Q: Which surface of the target does this binder cover?

A: The target is pre-mRNA-splicing factor CWC24 from Vairimorpha. The modelled site takes in the strand near its C-terminus, a neighbouring helix and the surrounding loops.

Q: Here is the target sequence: MEHKTICTPFNKTGYCKYGDACKYSHIRINTQSLENICPICRLKISSAVFTNCNHEYCKECITESKDALEKCVFCGEETHGIFYKK

The starting 71-residue minibinder is: SNSSPIEIIVIMEITDGKNKKKRIGLMIKEATPEKFEEVAEEAIKEAGEYAEELAKKVEIAKKFLLKILNS

Predicted structure:
Amino acid sequence: MEHKTICTPFNKTGYCKYGDACKYSHIRINTQSLENICPICRLKISSAVFTNCNHEYCKECITESKDALEKCVFCGEETHGIFYKK
Amino acid sequence: SNSSPIEIIVIMEITDGKNKKKRIGLMIKEATPEKFEEVAEEAIKEAGEYAEELAKKVEIAKKFLLKILNS
Repeated sequence: MEHKTICTPFNKTGYCKYGDACKYSHIRINTQSLENICPICRLKISSAVFTNCNHEYCKECITESKDALEKCVFCGEETHGIFYKK
Repeated sequence: SNSSPIEIIVIMEITDGKNKKKRIGLMIKEATPEKFEEVAEEAIKEAGEYAEELAKKVEIAKKFLLKILNS
């Protein structure tokens, strides 16, 4: 029997402190089918910019976040602080 | 229709003489190689002691712009 409610921590990060004992569904939104979810703000991207490895972020997030200046959150490639919009 | 304009955003984090971290940003809308070069050269002139580091970022960004335009 599956619970209807997803485990929010696991869904967001892939980690849940309860592990196998968790009562909620350990389903992540599929990263391949995430409709352009920004890993910085965890919201749907409306104003997209891309890294050199073609991963997508919110324009606002990359201008204010420290994480994206070094490495892509998705794959770890260096970003060099360079982003572009098509 | 026309080709989609390319926007390039270059963000550089620097440490000033007090070890405070600052961000310098260069944003070029409708980037062509010529416009990118023009804006980047002006930014480097304004960069003072950070000009060499900014120039390195600009070279990397120019290579990305050319790759995008040729893809």

What are the comparisons between designs based on?

A: Every structure and every effect on binding comes from computation, not from measurement. Each design adds a mutation to the template, meaning the best binder so far.

Q: K57 lies in the binder's second helix, with uncertain contacts because the starting design has no reliable placement. True or false: K57R weakens binding.

A: False, predicted binding strengthens, and this becomes the template. R57 lies against target H80 and hydrogen-bonds to its backbone. Arginine's flat, donor-rich tip probably suits doing both.

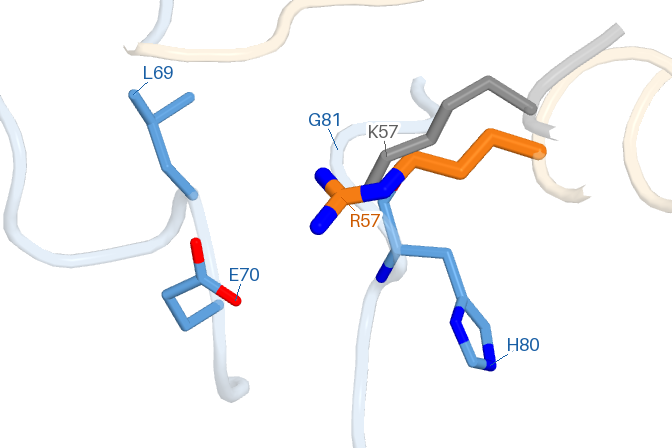
K57R, with the old side chain gray, the new one orange, and target L69, E70, H80 and G81 blue. Each close-up shows one of several predicted models, with close polar atoms joined by dashes; a bond that most other predictions lack is treated as absent in the text.

Q: On the same helix, I60 touches target H80 and I82. Would I60Q be worth keeping?

A: No, predicted binding declines sharply, and no dependable complex emerges. A polar amide is probably a poor replacement in this nonpolar contact.

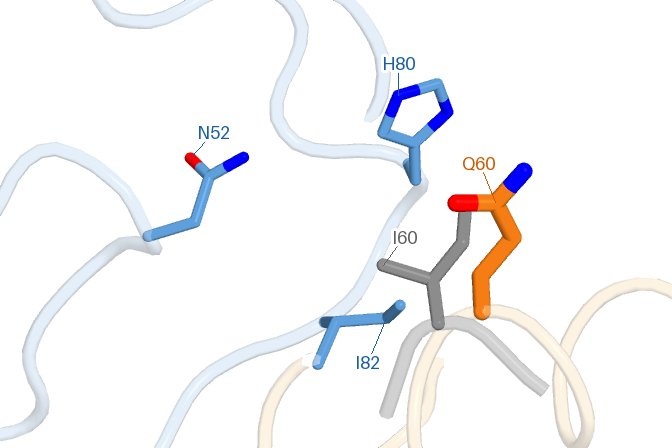
I60Q beside target N52, H80 and I82.

Q: I11, in the binder's first strand, contacts target I62, T63 and L69 and pairs with the backbone of G81. Does I11R give the target a stronger partner?

A: No, a far weaker one is predicted, with its placement uncertain. This largely hydrophobic patch likely cannot accommodate a long, charged side chain.

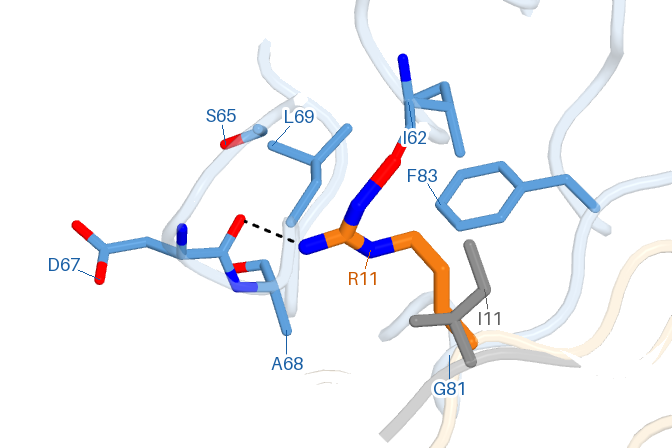
I11R among target I62, L69, G81 and F83.

Q: Suppose R57H replaces the arginine that bonds to target H80. Is that an upgrade?

A: No, a large predicted downgrade, without a clear binding mode. Histidine may be too short to reach the same backbone.

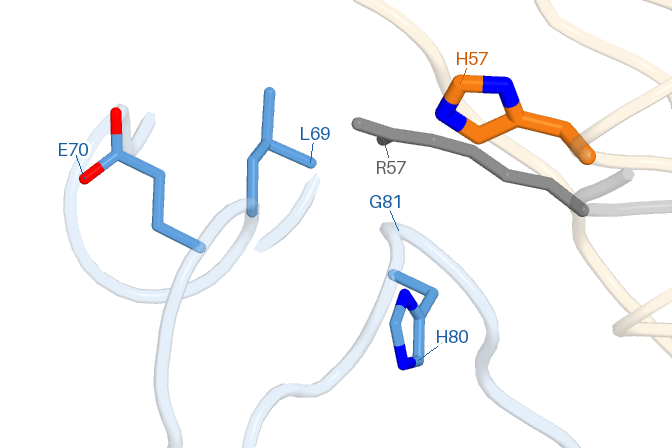
R57H near target E70, H80 and G81.

Q: Would R57D, changing that same contact with target H80, outcompete the template?

A: No, it is expected to lose badly, and its position is unresolved. Aspartate is short, and target E70 may repel it.

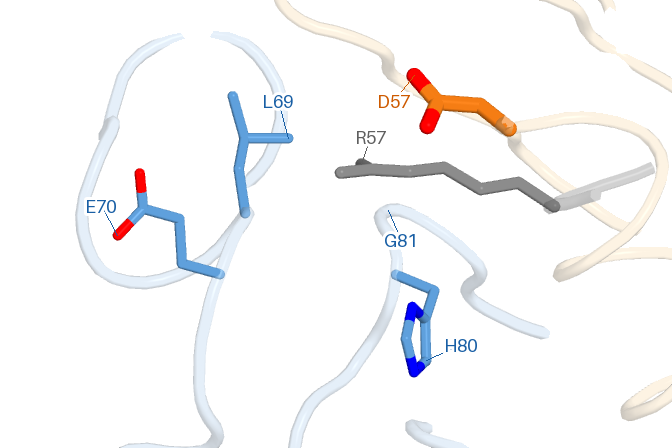
R57D near target E70, H80 and G81.

Q: I68, late in the binder's second helix, rests on target Y84. True or false: I68L weakens binding.

A: False, modelled binding improves, and the mutation is carried forward. L68 still meets Y84, while binder K21 no longer sits near the like-charged target K66. Better fit or less repulsion could contribute.

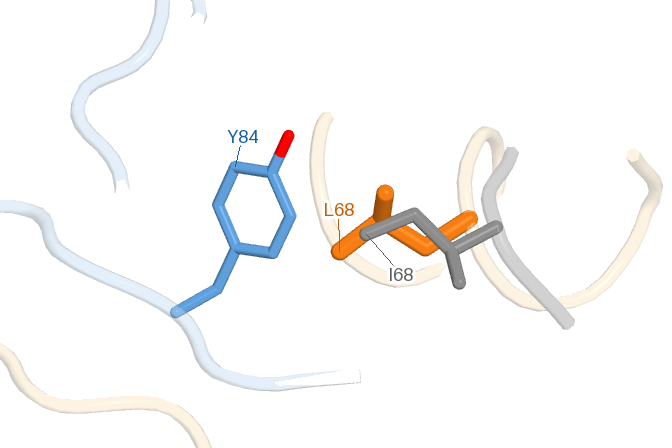
I68L beside target Y84.

Q: In this template, R57 adds a salt bridge with target E70 to its H80 contacts. Would R57Q be worth adopting?

A: No, computed binding falls steeply, leaving no trustworthy arrangement. Glutamine can donate hydrogen bonds, but presumably misses arginine's reach and charge.

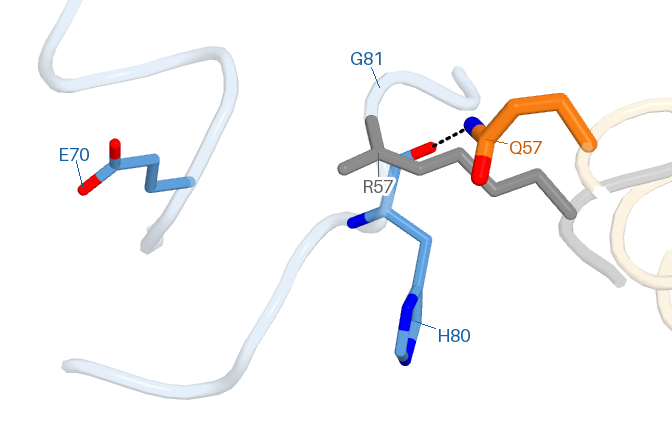
R57Q with target E70, H80 and G81.

Q: A61, also in the second helix, sits against target I82. Does A61G make a stronger partner?

A: No, a much weaker one in the prediction. G61 only grazes I82. Removing the methyl group probably costs both packing and helix stability.

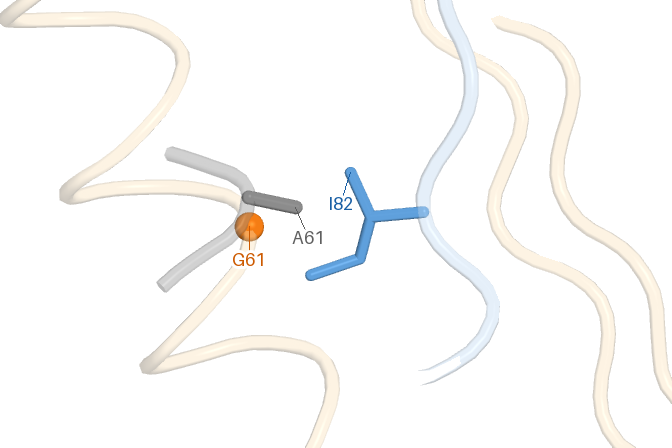
A61G beside target I82.

Q: First-strand E7 forms a salt bridge with target K59 and a backbone hydrogen bond with K85. Would swapping in E7P be an upgrade?

A: No, a severe predicted downgrade, with no reliable docking. Proline lacks both the charge and a backbone NH, so it likely disrupts the salt bridge and the strand pairing.

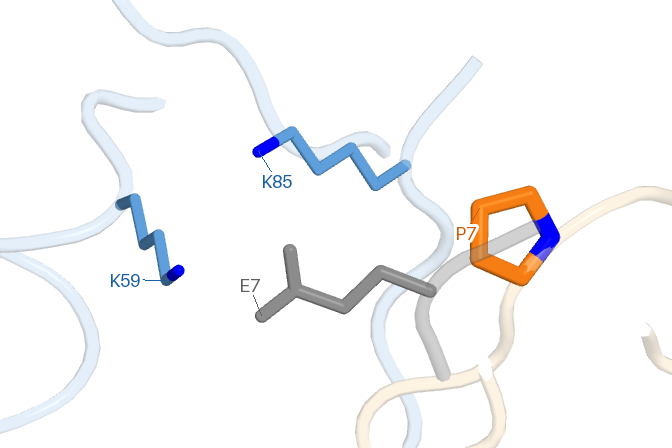
E7P with target K59 and K85.

Q: F64, in the second helix, touches target N52 and Y84. Would F64L outcompete the template?

A: Yes, it is predicted to, and it becomes the template. L64 keeps the Y84 contact. A smaller hydrophobic group may fit more comfortably, though the contacts alone do not explain the gain.

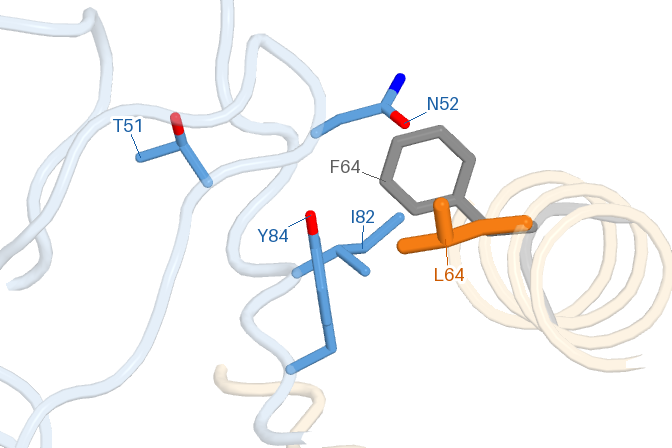
F64L among target N52, I82 and Y84.

Q: True or false: L64Q, replacing that leucine against target Y84, weakens binding.

A: True, predicted binding is weaker. Q64 touches target N52 and Y84, and binder E7 and I8 gain contacts with target K85 and Y84, respectively. These apparently cannot offset losing a hydrophobic side chain.

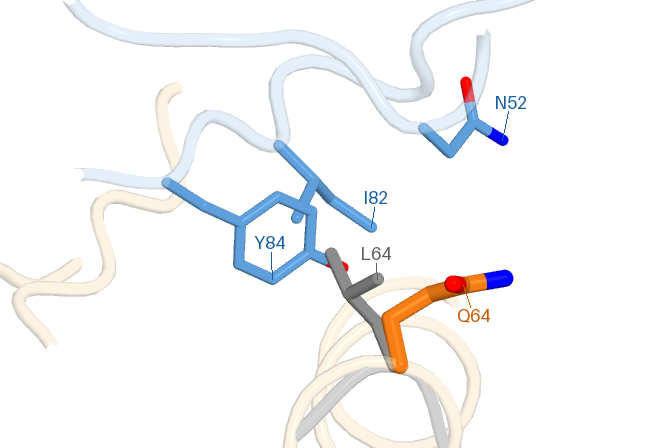
L64Q among target N52, I82 and Y84.

Q: First-strand I8 only brushes target F83 and Y84. Would I8W be worth keeping?

A: No, expected binding drops heavily, and the complex becomes uncertain. Tryptophan may crowd the paired strands or disturb the binder's own fold.

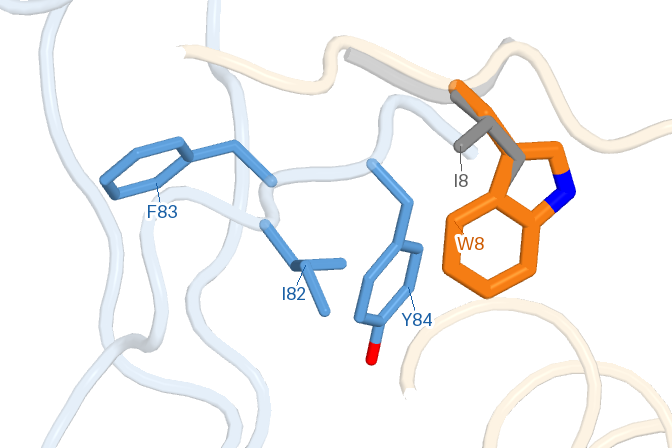
I8W near target I82, F83 and Y84.

Q: Along that strand, V10 leans on target I82. Does V10H offer the target a stronger partner?

A: No, a far weaker one is predicted, without a settled placement. A larger, polar ring probably matches isoleucine poorly.

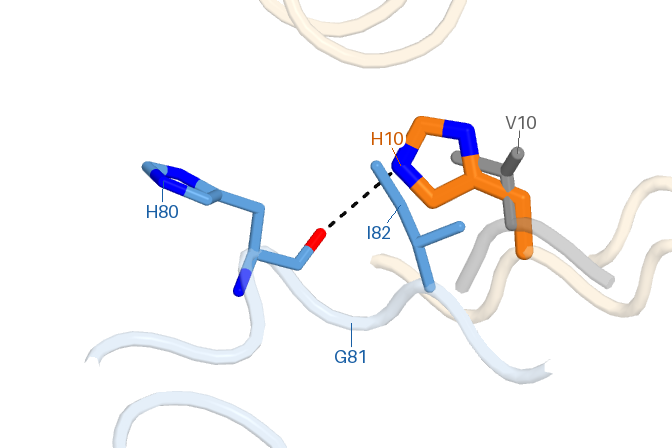
V10H near target H80, G81 and I82.

Q: R57 both lies against target H80 and bonds to its backbone. Suppose R57K restores lysine in the present template. Is that an upgrade?

A: No, a large computed downgrade. K57 keeps the hydrogen bond but loses the packing. Binder R23 also loses its bond to the backbone of target D67 and touches E64. Positive charge alone seems insufficient at position 57.

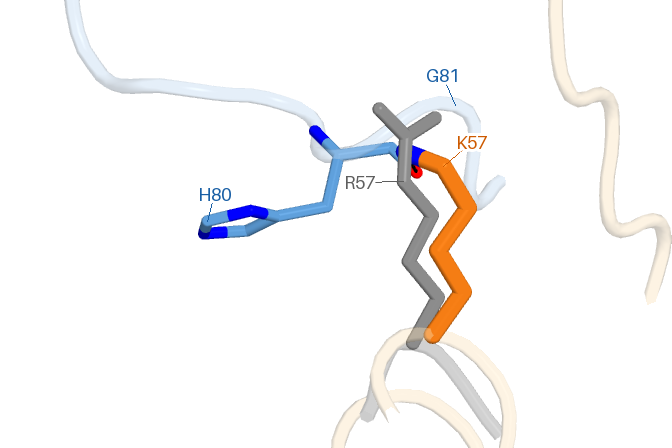
R57K beside target H80 and G81.

Q: First-strand E13 sits near the like-charged target D67. Would E13D outcompete the template?

A: Yes, the prediction favors it, so it is carried forward. D13 remains near D67, but now touches target A68 and hydrogen-bonds to its backbone. Binder K21 gains a salt bridge with target D67, while binder R23 loses bonds to the target backbone at I62 and D67. The shorter side chain may fit this loop better.

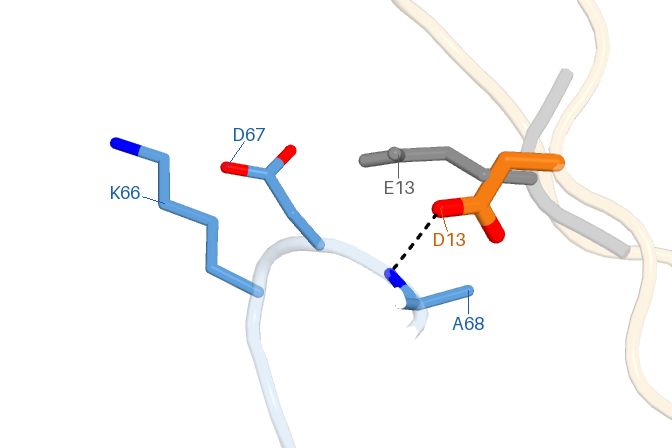
E13D with target K66, D67 and A68.

Q: L64 now contacts both N52 and Y84 of the target. True or false: L64N weakens binding.

A: True, modelled binding weakens. N64 touches Y84 and hydrogen-bonds to it. Binder I8 also gains contact with that tyrosine, while binder I9 loses target F83. Leucine's nonpolar surface seems worth more than the added bond.

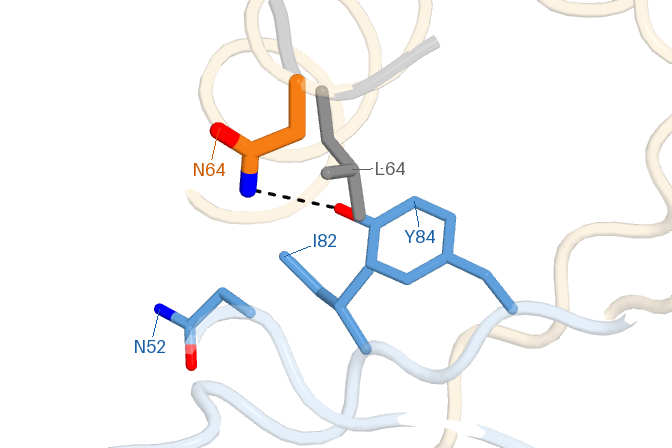
L64N among target N52, I82 and Y84.

Q: R23, in the binder's second strand, hydrogen-bonds to the target backbone at T63, S65 and K66. Would R23F be worth adopting?

A: No, predicted binding declines. F23 makes no lasting target contact, and binder I9, K21 and M27 lose their links to target F83, D67 and K59, respectively. Binder I11 gains target A68, and binder D13 touches target D67 but nears the like-charged E70. The likely problem is that phenylalanine cannot donate hydrogen bonds.

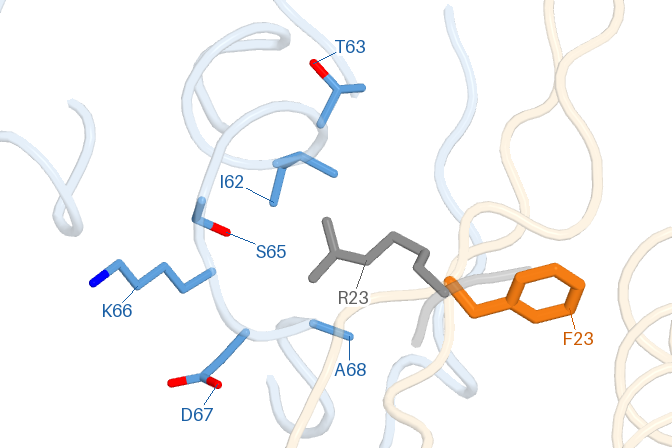
R23F near target T63, S65, K66 and D67.

Q: Second-strand M27 rests against target K59. Would M27Y outcompete the template?

A: Plausibly not; they are predicted to be evenly matched, so M27 stays. Y27 touches target T63 instead, perhaps trading one contact for a comparable one.

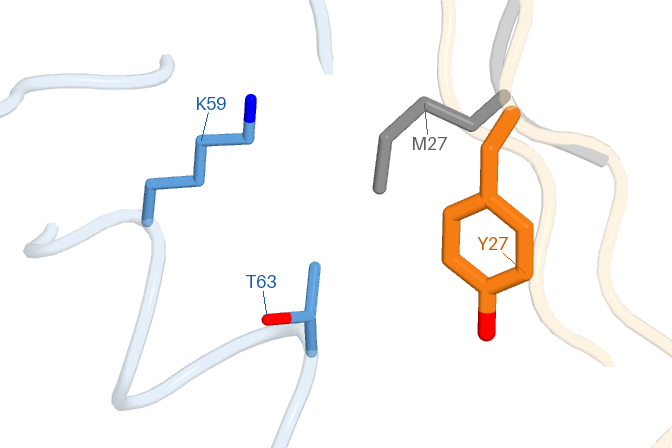
M27Y with target K59 and T63.

Q: Which design ranks highest overall?

A: E13D/K57R/F64L/I68L, which has a confidently modelled interface and far better predicted binding than the start. Its sequence is: SNSSPIEIIVIMDITDGKNKKKRIGLMIKEATPEKFEEVAEEAIKEAGEYAEELAKRVEIAKKLLLKLLNS

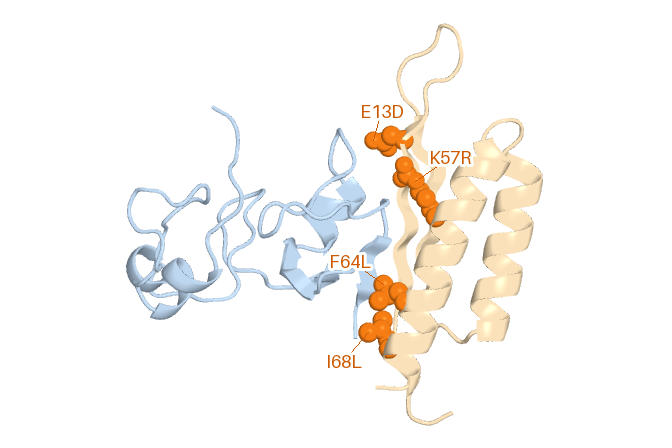
The whole final complex, with the target pale blue, the binder pale orange and side chains that differ from the start as orange spheres.

Q: What does this target want from a binder?

A: The predictions favor a strand whose positions 7, 9 and 11 pair with the backbone of target K85, F83 and G81. Around it they favor nonpolar side chains of modest size: binder I9 and I11 against the target's helix and F83, binder V10, I60 and A61 around target I82, and leucines at 64 and 68 against target Y84.

Among polar contacts, they favor arginine at 57 for target H80 and E70, and arginine at 23 for the target backbone from T63 to K66. Aspartate at 13 suits target A68, while binder E7 and K21 complement the charges of target K59 and D67. Position 27 appears to accept methionine or tyrosine.

They disfavor proline at 7, glycine at 61, a bulky ring at 8, phenylalanine at 23, and polar or charged replacements at 10, 11, 60 and 64. At 57, every alternative tried, even lysine, is predicted to bind much more weakly than arginine.